# Editing a nanobody against an Anaerosporobacter redox disulfide domain

The surface this nanobody covers is mostly helical, with neighbouring loops, and mixes acidic side chains with hydrophobic ones. It belongs to the hybrid cluster protein-associated redox disulfide domain-containing protein of Anaerosporobacter, of which our sequence may be one domain. Every structure and binding effect here is computed; none is measured.

Target: MCMNTIMNYEDEITEQSIISDIIKHHPENADVLLMAGMHCVSCPSSRSETLEEACAVHGLDLDLILSQLL

Starting nanobody: QVQLVESGGGLVQAGGSLRLSCAASRRDVDIPTWAWFRQAPGKEREFVAKIIILFDMITYGDSVKGRFTISRDNAEYLVYLQMDSLKPEDTAVYYCAAKILEYTPGGKRFRTYWGQGTQVTVSS

Here is the predicted structure of the unmutated complex.
């Protein structure tokens, strides 16, 4: 529902969240991703990559990273 | 369900100090990350401080670094925000947030819970 989308701007970060969106609204999340080994968090390729996809590509623990992102 | 309850807000003169507290309503949950955010009227929500329990890693927003200190009491499921050298621009509603690990029949998942907020007003 398009009208309810406005009321839900504070979406939960999940495995489906796009890397660039995770950083855009909470720039402090970039440090979490960088320290975990995701060295190109601001690259054009991360604009459409989900957290799950990025973790798979980099061999990272998705749950551990999710526990640190807000 | 978990509730986060902030306390310690109020009115203080510029240069003063306040200590905010955030308490989780349950002590049988795993809370890997705690954070403080704030929102002033007409502005977007701003990151203030975060503590990641496993690594004891603390991060601050640039506007509060050196003036604010986040700390925790794991035994009491409490986090604090000590705010020193307060300025009028620190006036905002302060929100506690926690990332919580929940167990469901479908497995485990992380959820973010937010408190109702506590008003901090810094007069010049």
């Amino acid at each position: 529902m398009c009208m309810n989308t406005i009321m839900n701007y504070e979406d939960e970060i999940t495995e489906q969240s796009i890397i660039s969106d995770i950083i855009k609204h909470h720039p402090e999340n970039a440090d979490v991703l960088l320290m975990a080994g995701m060295h190109c968090v601001s690259c054009p390729s991360s604009r459409s990559e989900t957290l799950e996809e990025a973790c798979a590509v980099h061999g990272l623990d998705l749950d551990l990273i999710l526990s640190q992102l807000l | 369900q978990v509730q986060l309850v902030e306390s310690g807000g109020g009115l203080v003169q510029a240069g003063g100090s306040l200590r905010l507290s955030c308490a989780a309503s349950r002590r049988d949950v795993d809370i890997p990350t705690w954070a403080w955010f704030r929102q002033a009227p007409g502005k977007e929500r701003e990151f203030v401080a975060k503590i990641i329990i496993l690594f004891d890693m603390i991060t601050y927003g640039d506007s509060v670094k050196g003036r604010f200190t986040i700390s925790r009491d794991n035994a009491e499921y409490l986090v604090y925000l000590q705010m020193d050298s307060l300025k009028p621009e620190d006036t905002a509603v302060y929100y506690c947030a926690a990332k919580i690990l929940e167990y469901t029949p479908g497995g485990k998942r992380f959820r973010t819970y937010w408190g109702q907020g506590t008003q901090v007003t810094v007069s010049s």

Numbering runs sequentially along each chain, without an antibody numbering scheme. Each trial edits the best binder so far, the incumbent, and is compared with it.

## Trial 1: p.Pro32Val and p.Phe110Gly

Binder Pro32, in CDR1, rests on target Ser67, while Phe110, in CDR3, covers target Asp63, Leu66 and Ser67. Introducing p.Pro32Val and p.Phe110Gly greatly decreases predicted affinity. No reliable pose emerges. Glycine removes a broad packing surface and valine frees a constrained backbone, so either could be responsible.

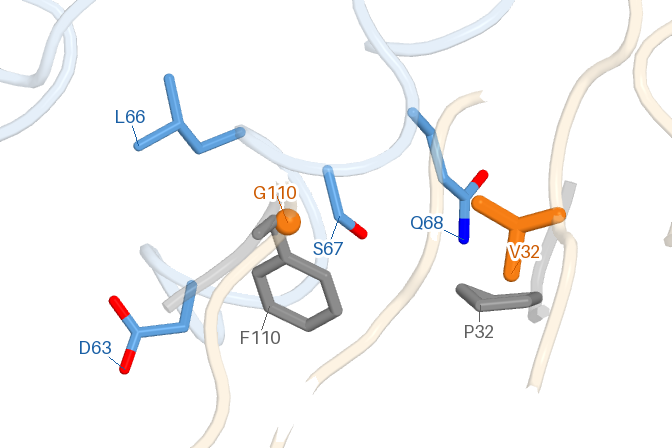
Edits p.Phe110Gly and p.Pro32Val near target Asp63, Leu66 and Ser67, with old side chains gray, new ones orange and target residues blue. In every panel, a dashed line is a polar contact in that particular model; the discussion ignores those that don't recur across predictions.

## Trial 2: p.Thr33Tyr and p.Thr112Tyr

Both threonines become tyrosine. Thr33 (CDR1) hydrogen-bonds to the backbone of target Ser67 and touches Leu70; Thr112 (CDR3) hydrogen-bonds to target Glu12. The mutant is classified as strongly affinity-reducing in the prediction. Its placement is uncertain, perhaps because large rings crowd sites occupied by small residues.

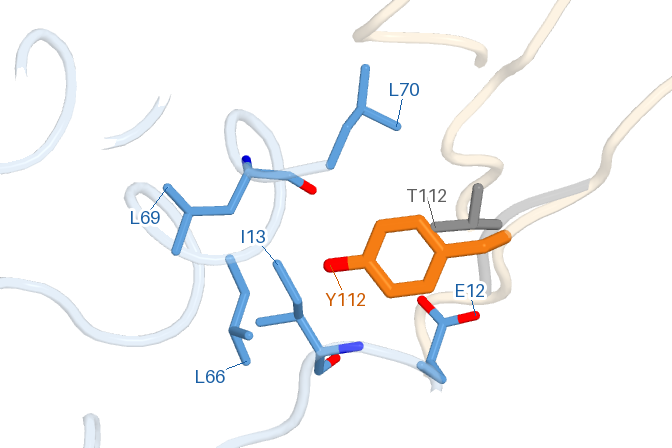
Edit p.Thr112Tyr, overlaid on the earlier pose, near target Glu12 and Ile13.

## Trial 3: p.Met57Gly and p.Thr59Val

Around CDR2, binder Met57 lies against target Met35 and Thr59 grazes target Asp31. With p.Met57Gly and p.Thr59Val, modelled binding is on par with that of the incumbent, which stays.

Gly57 has no lasting contact, and Val59 brushes target Asp31 and Met35. Binder Lys50 gains a hydrogen bond to the target's Gln68 backbone, while Thr33 leaves target Leu70 and Phe55 leaves target Leu64. The methionine contact appears dispensable, or is compensated.

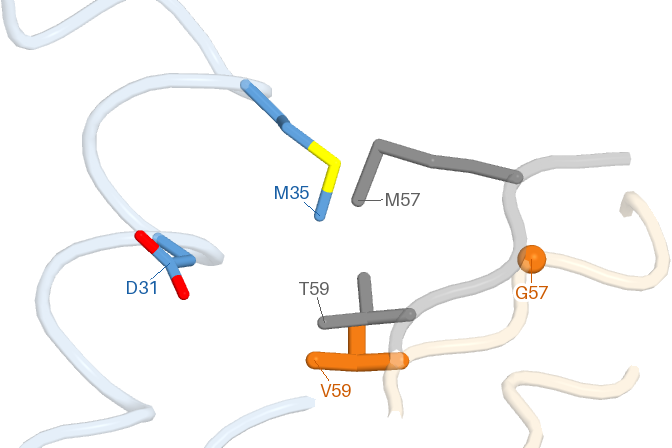
Edits p.Thr59Val and p.Met57Gly with target Asp31 and Met35.

## Trial 4: p.Pro32Asp and p.Ala35Pro

In CDR1, Pro32 sits on target Ser67 and Ala35 only just reaches target Leu70. The variant with p.Pro32Asp and p.Ala35Pro shows a large loss in computed affinity. It has no dependable pose. Aspartate adds negative charge near an acidic target, and proline may distort the binder's strand.

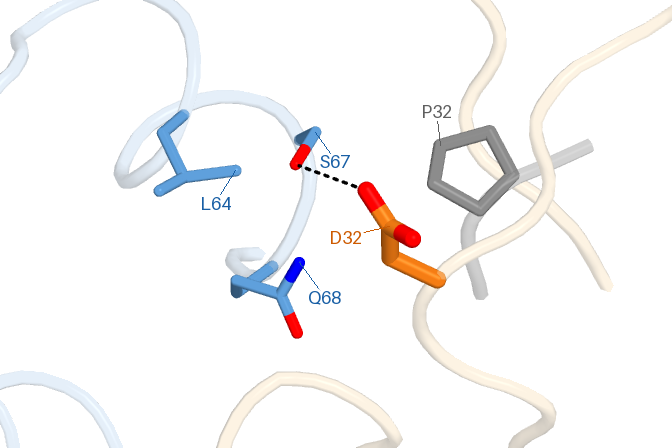
Edit p.Pro32Asp beside target Leu64, Ser67 and Gln68.

## Trial 5: p.Ile52Leu, p.Phe55Leu and p.Arg111Thr

In CDR2, Ile52 contacts target Gln68 and Phe55 contacts both Leu64 and Gln68; in CDR3, Arg111 skims target Glu12. Introducing p.Ile52Leu, p.Phe55Leu and p.Arg111Thr leaves predicted affinity essentially unchanged, and the edits are not kept.

Both leucines meet target Val32 and Gln68, while Thr111 still skims Glu12. Binder Pro32, Thr33 and Leu55 gain hydrogen bonds to target Gln68, and Lys50 gains one to the target's Glu28 backbone. However, binder Phe37 leaves target His26 and Lys50 leaves target Leu70, so gains and losses may cancel.

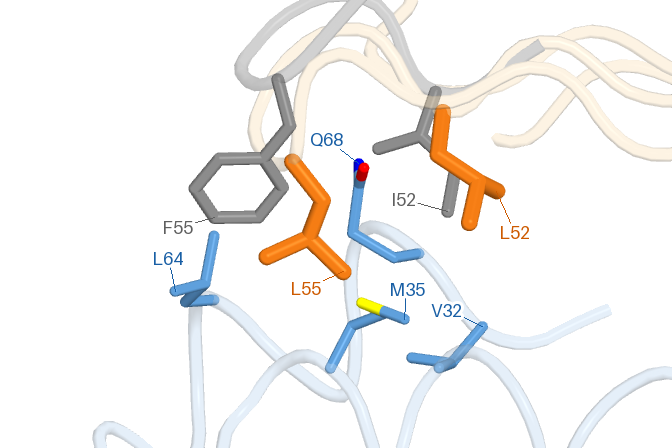
Edits p.Phe55Leu and p.Ile52Leu near target Val32, Leu64 and Gln68, with the old binder overlaid on the new pose.

## Trial 6: p.Lys99His, p.Arg111Gln and p.Thr112Ser

All three CDR3 positions face target Glu12: Lys99 forms a salt bridge, Arg111 grazes it and Thr112 hydrogen-bonds to it. Lys99 also touches target Ser67 and Leu70 and bonds to the Leu69 backbone. With p.Lys99His, p.Arg111Gln and p.Thr112Ser, the predicted classification is strongly affinity-reducing. The complex is poorly defined, plausibly because positive charge is stripped from beside the glutamate.

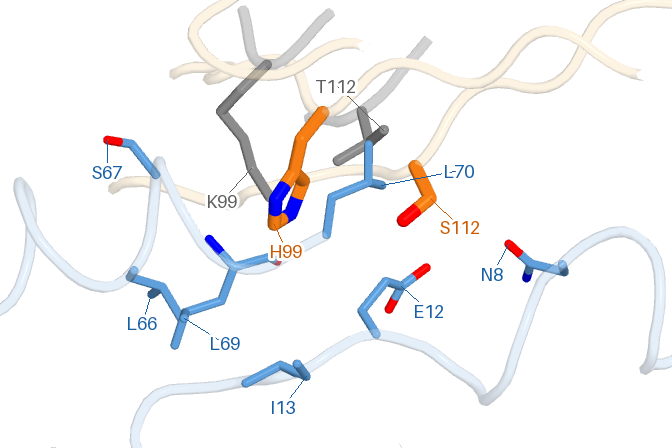
Edits p.Lys99His and p.Thr112Ser near target Glu12, Ser67, Leu69 and Leu70.

## Trial 7: p.Pro32Gly, p.Ala98Pro and p.Phe110Leu

Binder Pro32 touches target Ser67, Ala98 in CDR3 has no regular partner, and Phe110 spans target Asp63, Leu66 and Ser67. For p.Pro32Gly, p.Ala98Pro and p.Phe110Leu together, modelled binding is weaker than the incumbent's. No pose is trustworthy. Leucine lacks the flat ring, but altered backbone flexibility could matter as much.

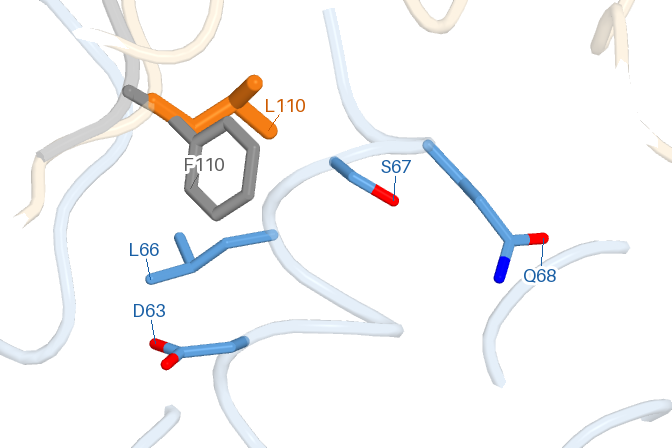
Edit p.Phe110Leu, overlaid on the earlier pose, beside target Asp63, Leu66 and Ser67.

## Trial 8: p.Thr33Ile and p.Lys108Ser

Binder Thr33 bonds to the target's Ser67 backbone and touches Leu70; Lys108, in CDR3, pairs with target Asp63. The variant with p.Thr33Ile and p.Lys108Ser suffers a large loss in predicted affinity. The pose is unresolved. Isoleucine lacks the hydroxyl and serine cannot form a salt bridge, but their effects cannot be separated.

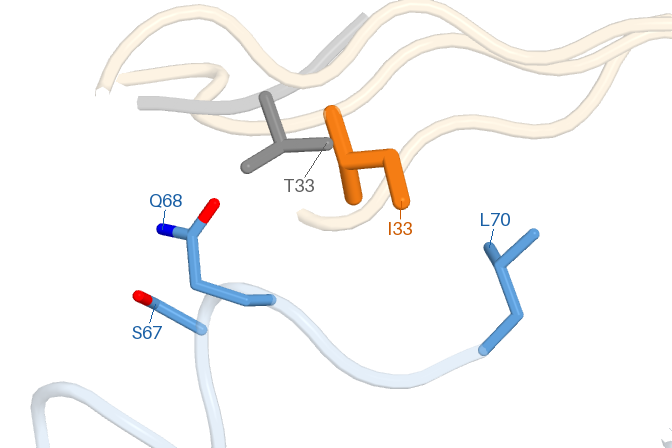
Edit p.Thr33Ile near target Ser67, Gln68 and Leu70.

## Trial 9: p.Phe110Ala and p.Arg111Phe

Binder Phe110 lies across target Asp63, Leu66 and Ser67, and Arg111 lightly touches target Glu12. Introducing p.Phe110Ala and p.Arg111Phe decreases computed affinity.

Ala110 retains only target Ser67, and Phe111 finds no stable partner. The binder shifts: its Leu54 takes over target Leu64 and Gln68 from Phe55, and its Lys50 trades target Leu70 for the Glu28 backbone. A ring next door apparently cannot replace the one at 110.

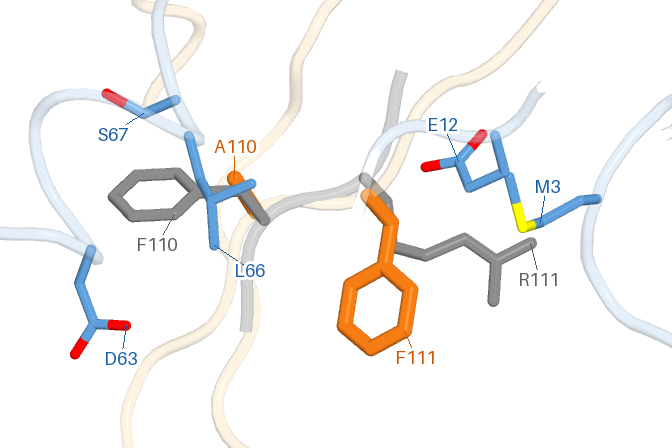
Edits p.Phe110Ala and p.Arg111Phe with target Glu12, Asp63, Leu66 and Ser67.

## Trial 10: p.Ala35Leu and p.Phe110Arg

Binder Ala35 grazes target Leu70, and Phe110 covers the helical patch around target Asp63. Combining p.Ala35Leu with p.Phe110Arg is predicted to be strongly affinity-reducing. No convincing pose results. Arginine could in principle pair with the aspartate, but may pack poorly, and leucine may overfill position 35.

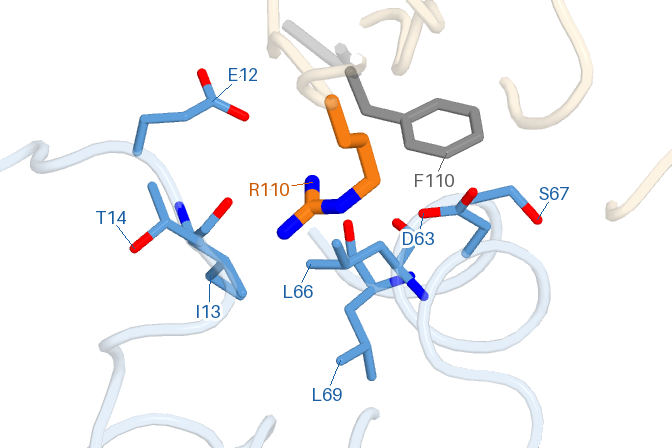
Edit p.Phe110Arg, overlaid on the earlier pose, near target Glu12, Asp63 and Leu66.

## Trial 11: p.Ala35Val and p.Lys99Tyr

Binder Ala35 sits at the edge of target Leu70, while Lys99 links target Glu12 to the chain's last residues. With p.Ala35Val and p.Lys99Tyr, expected binding is much weaker than the incumbent's. The binder cannot be placed reliably. Tyrosine has no charge to offer the glutamate, though valine's branching may also hurt.

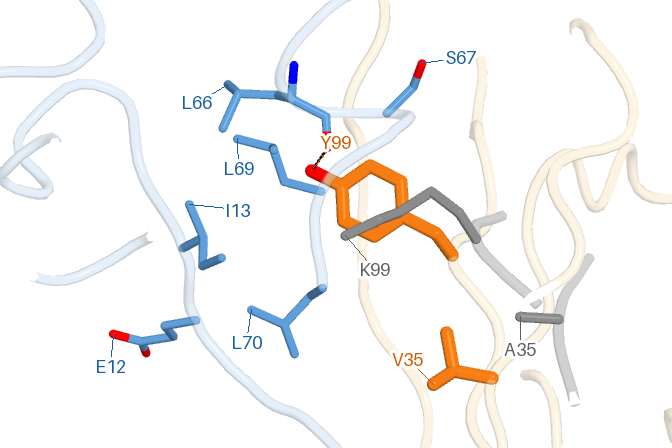
Edits p.Lys99Tyr and p.Ala35Val near target Glu12, Leu69 and Leu70.

## Trial 12: p.Pro32Arg, p.Thr33Ile and p.Lys108Pro

Binder Pro32 and Thr33 both engage target Ser67, Thr33 also touches target Leu70, and Lys108 pairs with target Asp63. The variant with p.Pro32Arg, p.Thr33Ile and p.Lys108Pro shows a loss in predicted affinity.

Arg32 only brushes Ser67, and Pro108 loses touch with the target. Ile33 nestles against target Gln68, Leu69 and Leu70, and binder Ala35 and Phe37 also settle on Leu70. Yet binder Lys99 loses its bridge to target Glu12. Extra hydrophobic contact seemingly fails to repay the lost charge pairs.

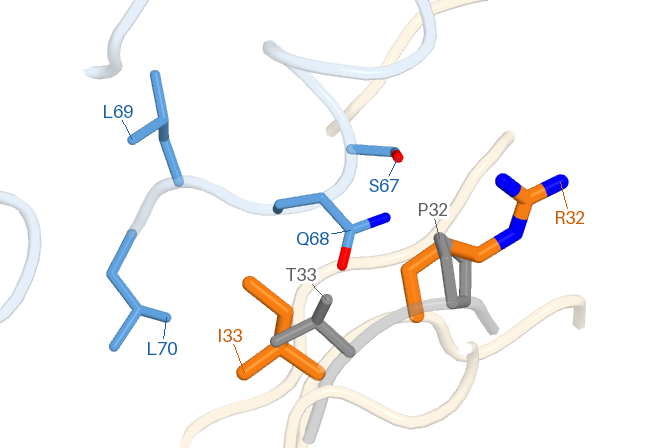
Edits p.Thr33Ile and p.Pro32Arg with target Ser67, Gln68, Leu69 and Leu70.

## Trial 13: p.Ala35Val and p.Phe110Lys

Binder Ala35 is marginally in contact with target Leu70; Phe110 rests on target Asp63, Leu66 and Ser67. Introducing p.Ala35Val and p.Phe110Lys sharply decreases modelled affinity. The pose is uncertain. As in trial 10, a cation replaces the ring while position 35 grows, so the same explanations remain entangled.

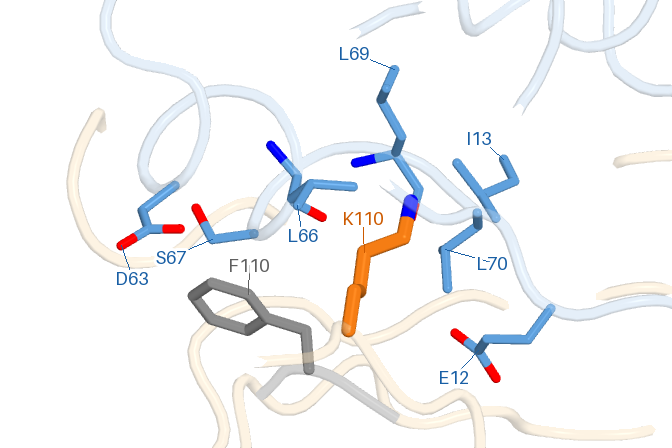
Edit p.Phe110Lys, overlaid on the earlier pose, near target Asp63, Leu66 and Ser67.

## Trial 14: p.Lys99Tyr, p.Phe110Val and p.Arg111His

Binder Lys99 bridges to target Glu12, Arg111 skims it, and Phe110 lies on the helix at target Leu66. The mutant with p.Lys99Tyr, p.Phe110Val and p.Arg111His is computed to be strongly affinity-reducing. No clear pose forms, probably because CDR3 gives up charge and packing surface together.

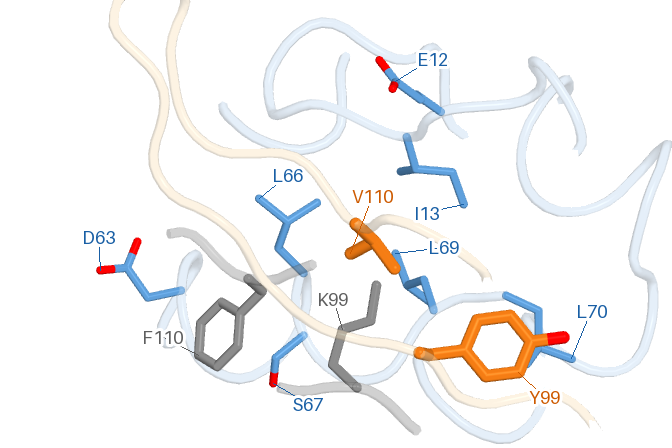
Edits p.Lys99Tyr and p.Phe110Val near target Glu12, Asp63, Leu66 and Ser67.

## Trial 15: p.Thr33His and p.Lys99Met

Binder Thr33 and Lys99 bond to the target backbone at Ser67 and Leu69 respectively, and Lys99 also pairs with target Glu12. With p.Thr33His and p.Lys99Met, predicted binding is far weaker than the incumbent's. Placement is again doubtful. Methionine resembles lysine in shape but lacks its charged tip, and histidine may be too bulky.

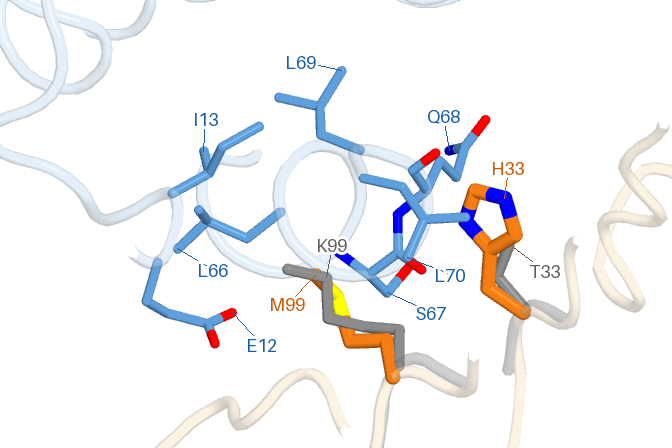
Edits p.Lys99Met and p.Thr33His, overlaid on the earlier pose, near target Glu12, Ser67 and Leu69.

## Trial 16: p.Lys99Arg and p.Phe110Tyr

Binder Lys99 holds target Glu12 and the Leu69 backbone, and Phe110 covers target Asp63, Leu66 and Ser67. The variant with p.Lys99Arg and p.Phe110Tyr shows a gain in predicted affinity and becomes the incumbent.

Arg99 keeps the salt bridge and bonds to the backbone of target Ile13, Leu66 and Leu69. Tyr110 keeps the ring's packing and adds a hydrogen bond to target Asp63. The pose shifts, parting binder Thr33 from target Leu70 and Phe55 from target Gln68. Each edit preserves the old chemistry while adding hydrogen-bond donors, which may explain their joint benefit.

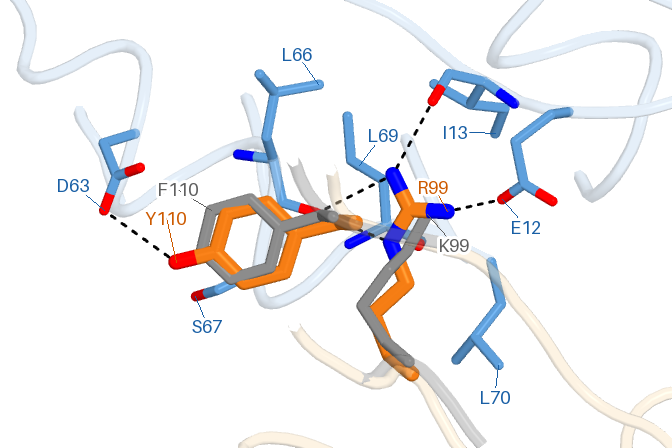
Edits p.Lys99Arg and p.Phe110Tyr with target Glu12, Ile13, Asp63, Leu66 and Leu69.

## Trial 17: p.Val29Ile and p.Pro32Asn

In the new incumbent's CDR1, Val29 has no persistent target contact and Pro32 still touches target Ser67. Introducing p.Val29Ile and p.Pro32Asn greatly decreases expected affinity. There is no reliable pose, and the contacts offer no clear explanation.

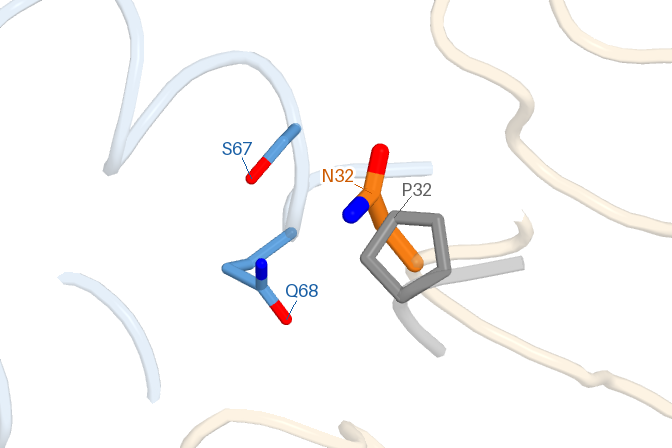
Edit p.Pro32Asn beside target Ser67 and Gln68.

## Trial 18: p.Pro32Asn, p.Thr33Val and p.Phe55Asp

Binder Pro32 rests on target Ser67, Thr33 bonds to that residue's backbone, and Phe55 touches target Leu64. With p.Pro32Asn, p.Thr33Val and p.Phe55Asp, the predicted classification is affinity-enhancing, and all three edits join the incumbent.

Asn32 stays on Ser67, Val33 lies against target Gln68 and Leu70, and Asp55 makes no steady contact. Binder Phe37 reaches target Leu70, while Lys50 leaves it for a salt bridge to target Asp31 and a bond to the Glu28 backbone. Binder Arg99 loses its contact with target Ser67.

Valine, threonine's nonpolar look-alike, may suit the leucine nearby, but no edit is isolated. Asn32 also appears in trial 17, so its effect seems to depend on its companions.

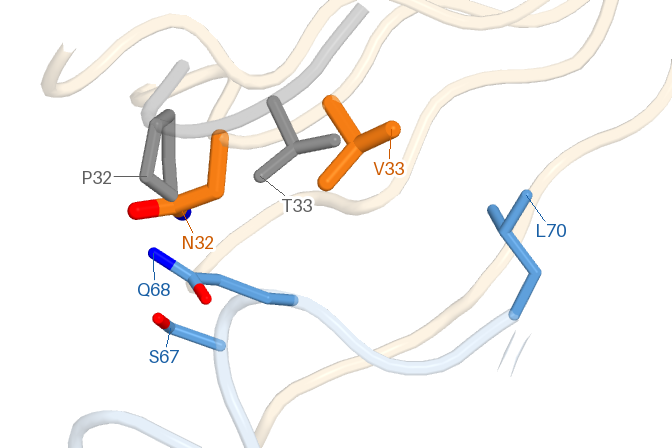
Edits p.Thr33Val and p.Pro32Asn with target Ser67, Gln68 and Leu70.

## Trial 19: p.Val33Ile, p.Arg99Lys and p.Tyr110Phe

Binder Val33 contacts target Gln68 and Leu70, Arg99 ties target Glu12 to the nearby backbone, and Tyr110 bonds to target Asp63. With p.Val33Ile, p.Arg99Lys and p.Tyr110Phe, modelled binding is much weaker than that of the incumbent, which stays.

Ile33 adds target Leu69, and binder Ala35 and Lys50 pick up target Leu70. But Lys99 lacks the links to target Glu12 and Ile13, Phe110 loses target Asp63, and binder Arg111 also leaves Glu12. The lost polar contacts are the likely cause, consistent with trial 16, although isoleucine may contribute.

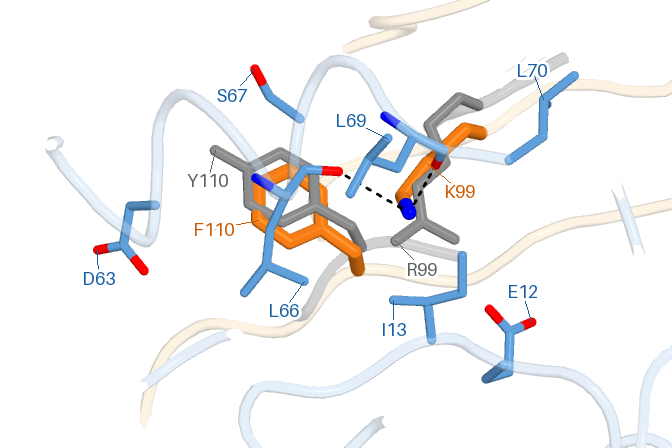
Edits p.Arg99Lys and p.Tyr110Phe with target Glu12, Ile13, Asp63 and Leu66.

## The resulting design

The best design is that of trial 18, carrying p.Pro32Asn, p.Thr33Val, p.Phe55Asp, p.Lys99Arg and p.Phe110Tyr. It is predicted to bind far better than the starting nanobody, with moderate confidence in the modelled interface.

Final nanobody: QVQLVESGGGLVQAGGSLRLSCAASRRDVDINVWAWFRQAPGKEREFVAKIIILDDMITYGDSVKGRFTISRDNAEYLVYLQMDSLKPEDTAVYYCAARILEYTPGGKRYRTYWGQGTQVTVSS

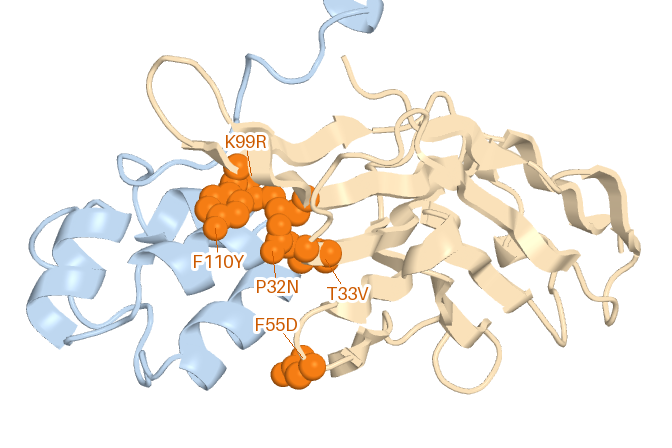
The whole final complex, with the target pale blue, the binder pale orange and side chains that differ from the start as orange spheres.

## What this target wants from a binder

The predictions favor a CDR3 that meets the target's acids while packing on its helix. At binder position 99 they favor arginine, which reaches target Glu12 and the surrounding backbone. At 110 they favor tyrosine, whose ring covers target Leu66 and Ser67 while it bonds to Asp63. Binder Lys108 and Thr112 support this arrangement at target Asp63 and Glu12.

Elsewhere, the favored design places compact, hydrophobic Val33 against target Gln68 and Leu70, and positive Lys50 against target Asp31. Framework residues Phe37, Arg45, Phe47 and Trp114 cover the patch formed by target His26 and Glu28. Binder positions 52, 55, 57 and 59 appear more forgiving.

The predictions discourage neutral residues at 99, nonaromatic ones at 110, losing Lys108, and anything larger than valine at 33 or alanine at 35. Because these edits always come in combinations, each warning is an inference from a pattern.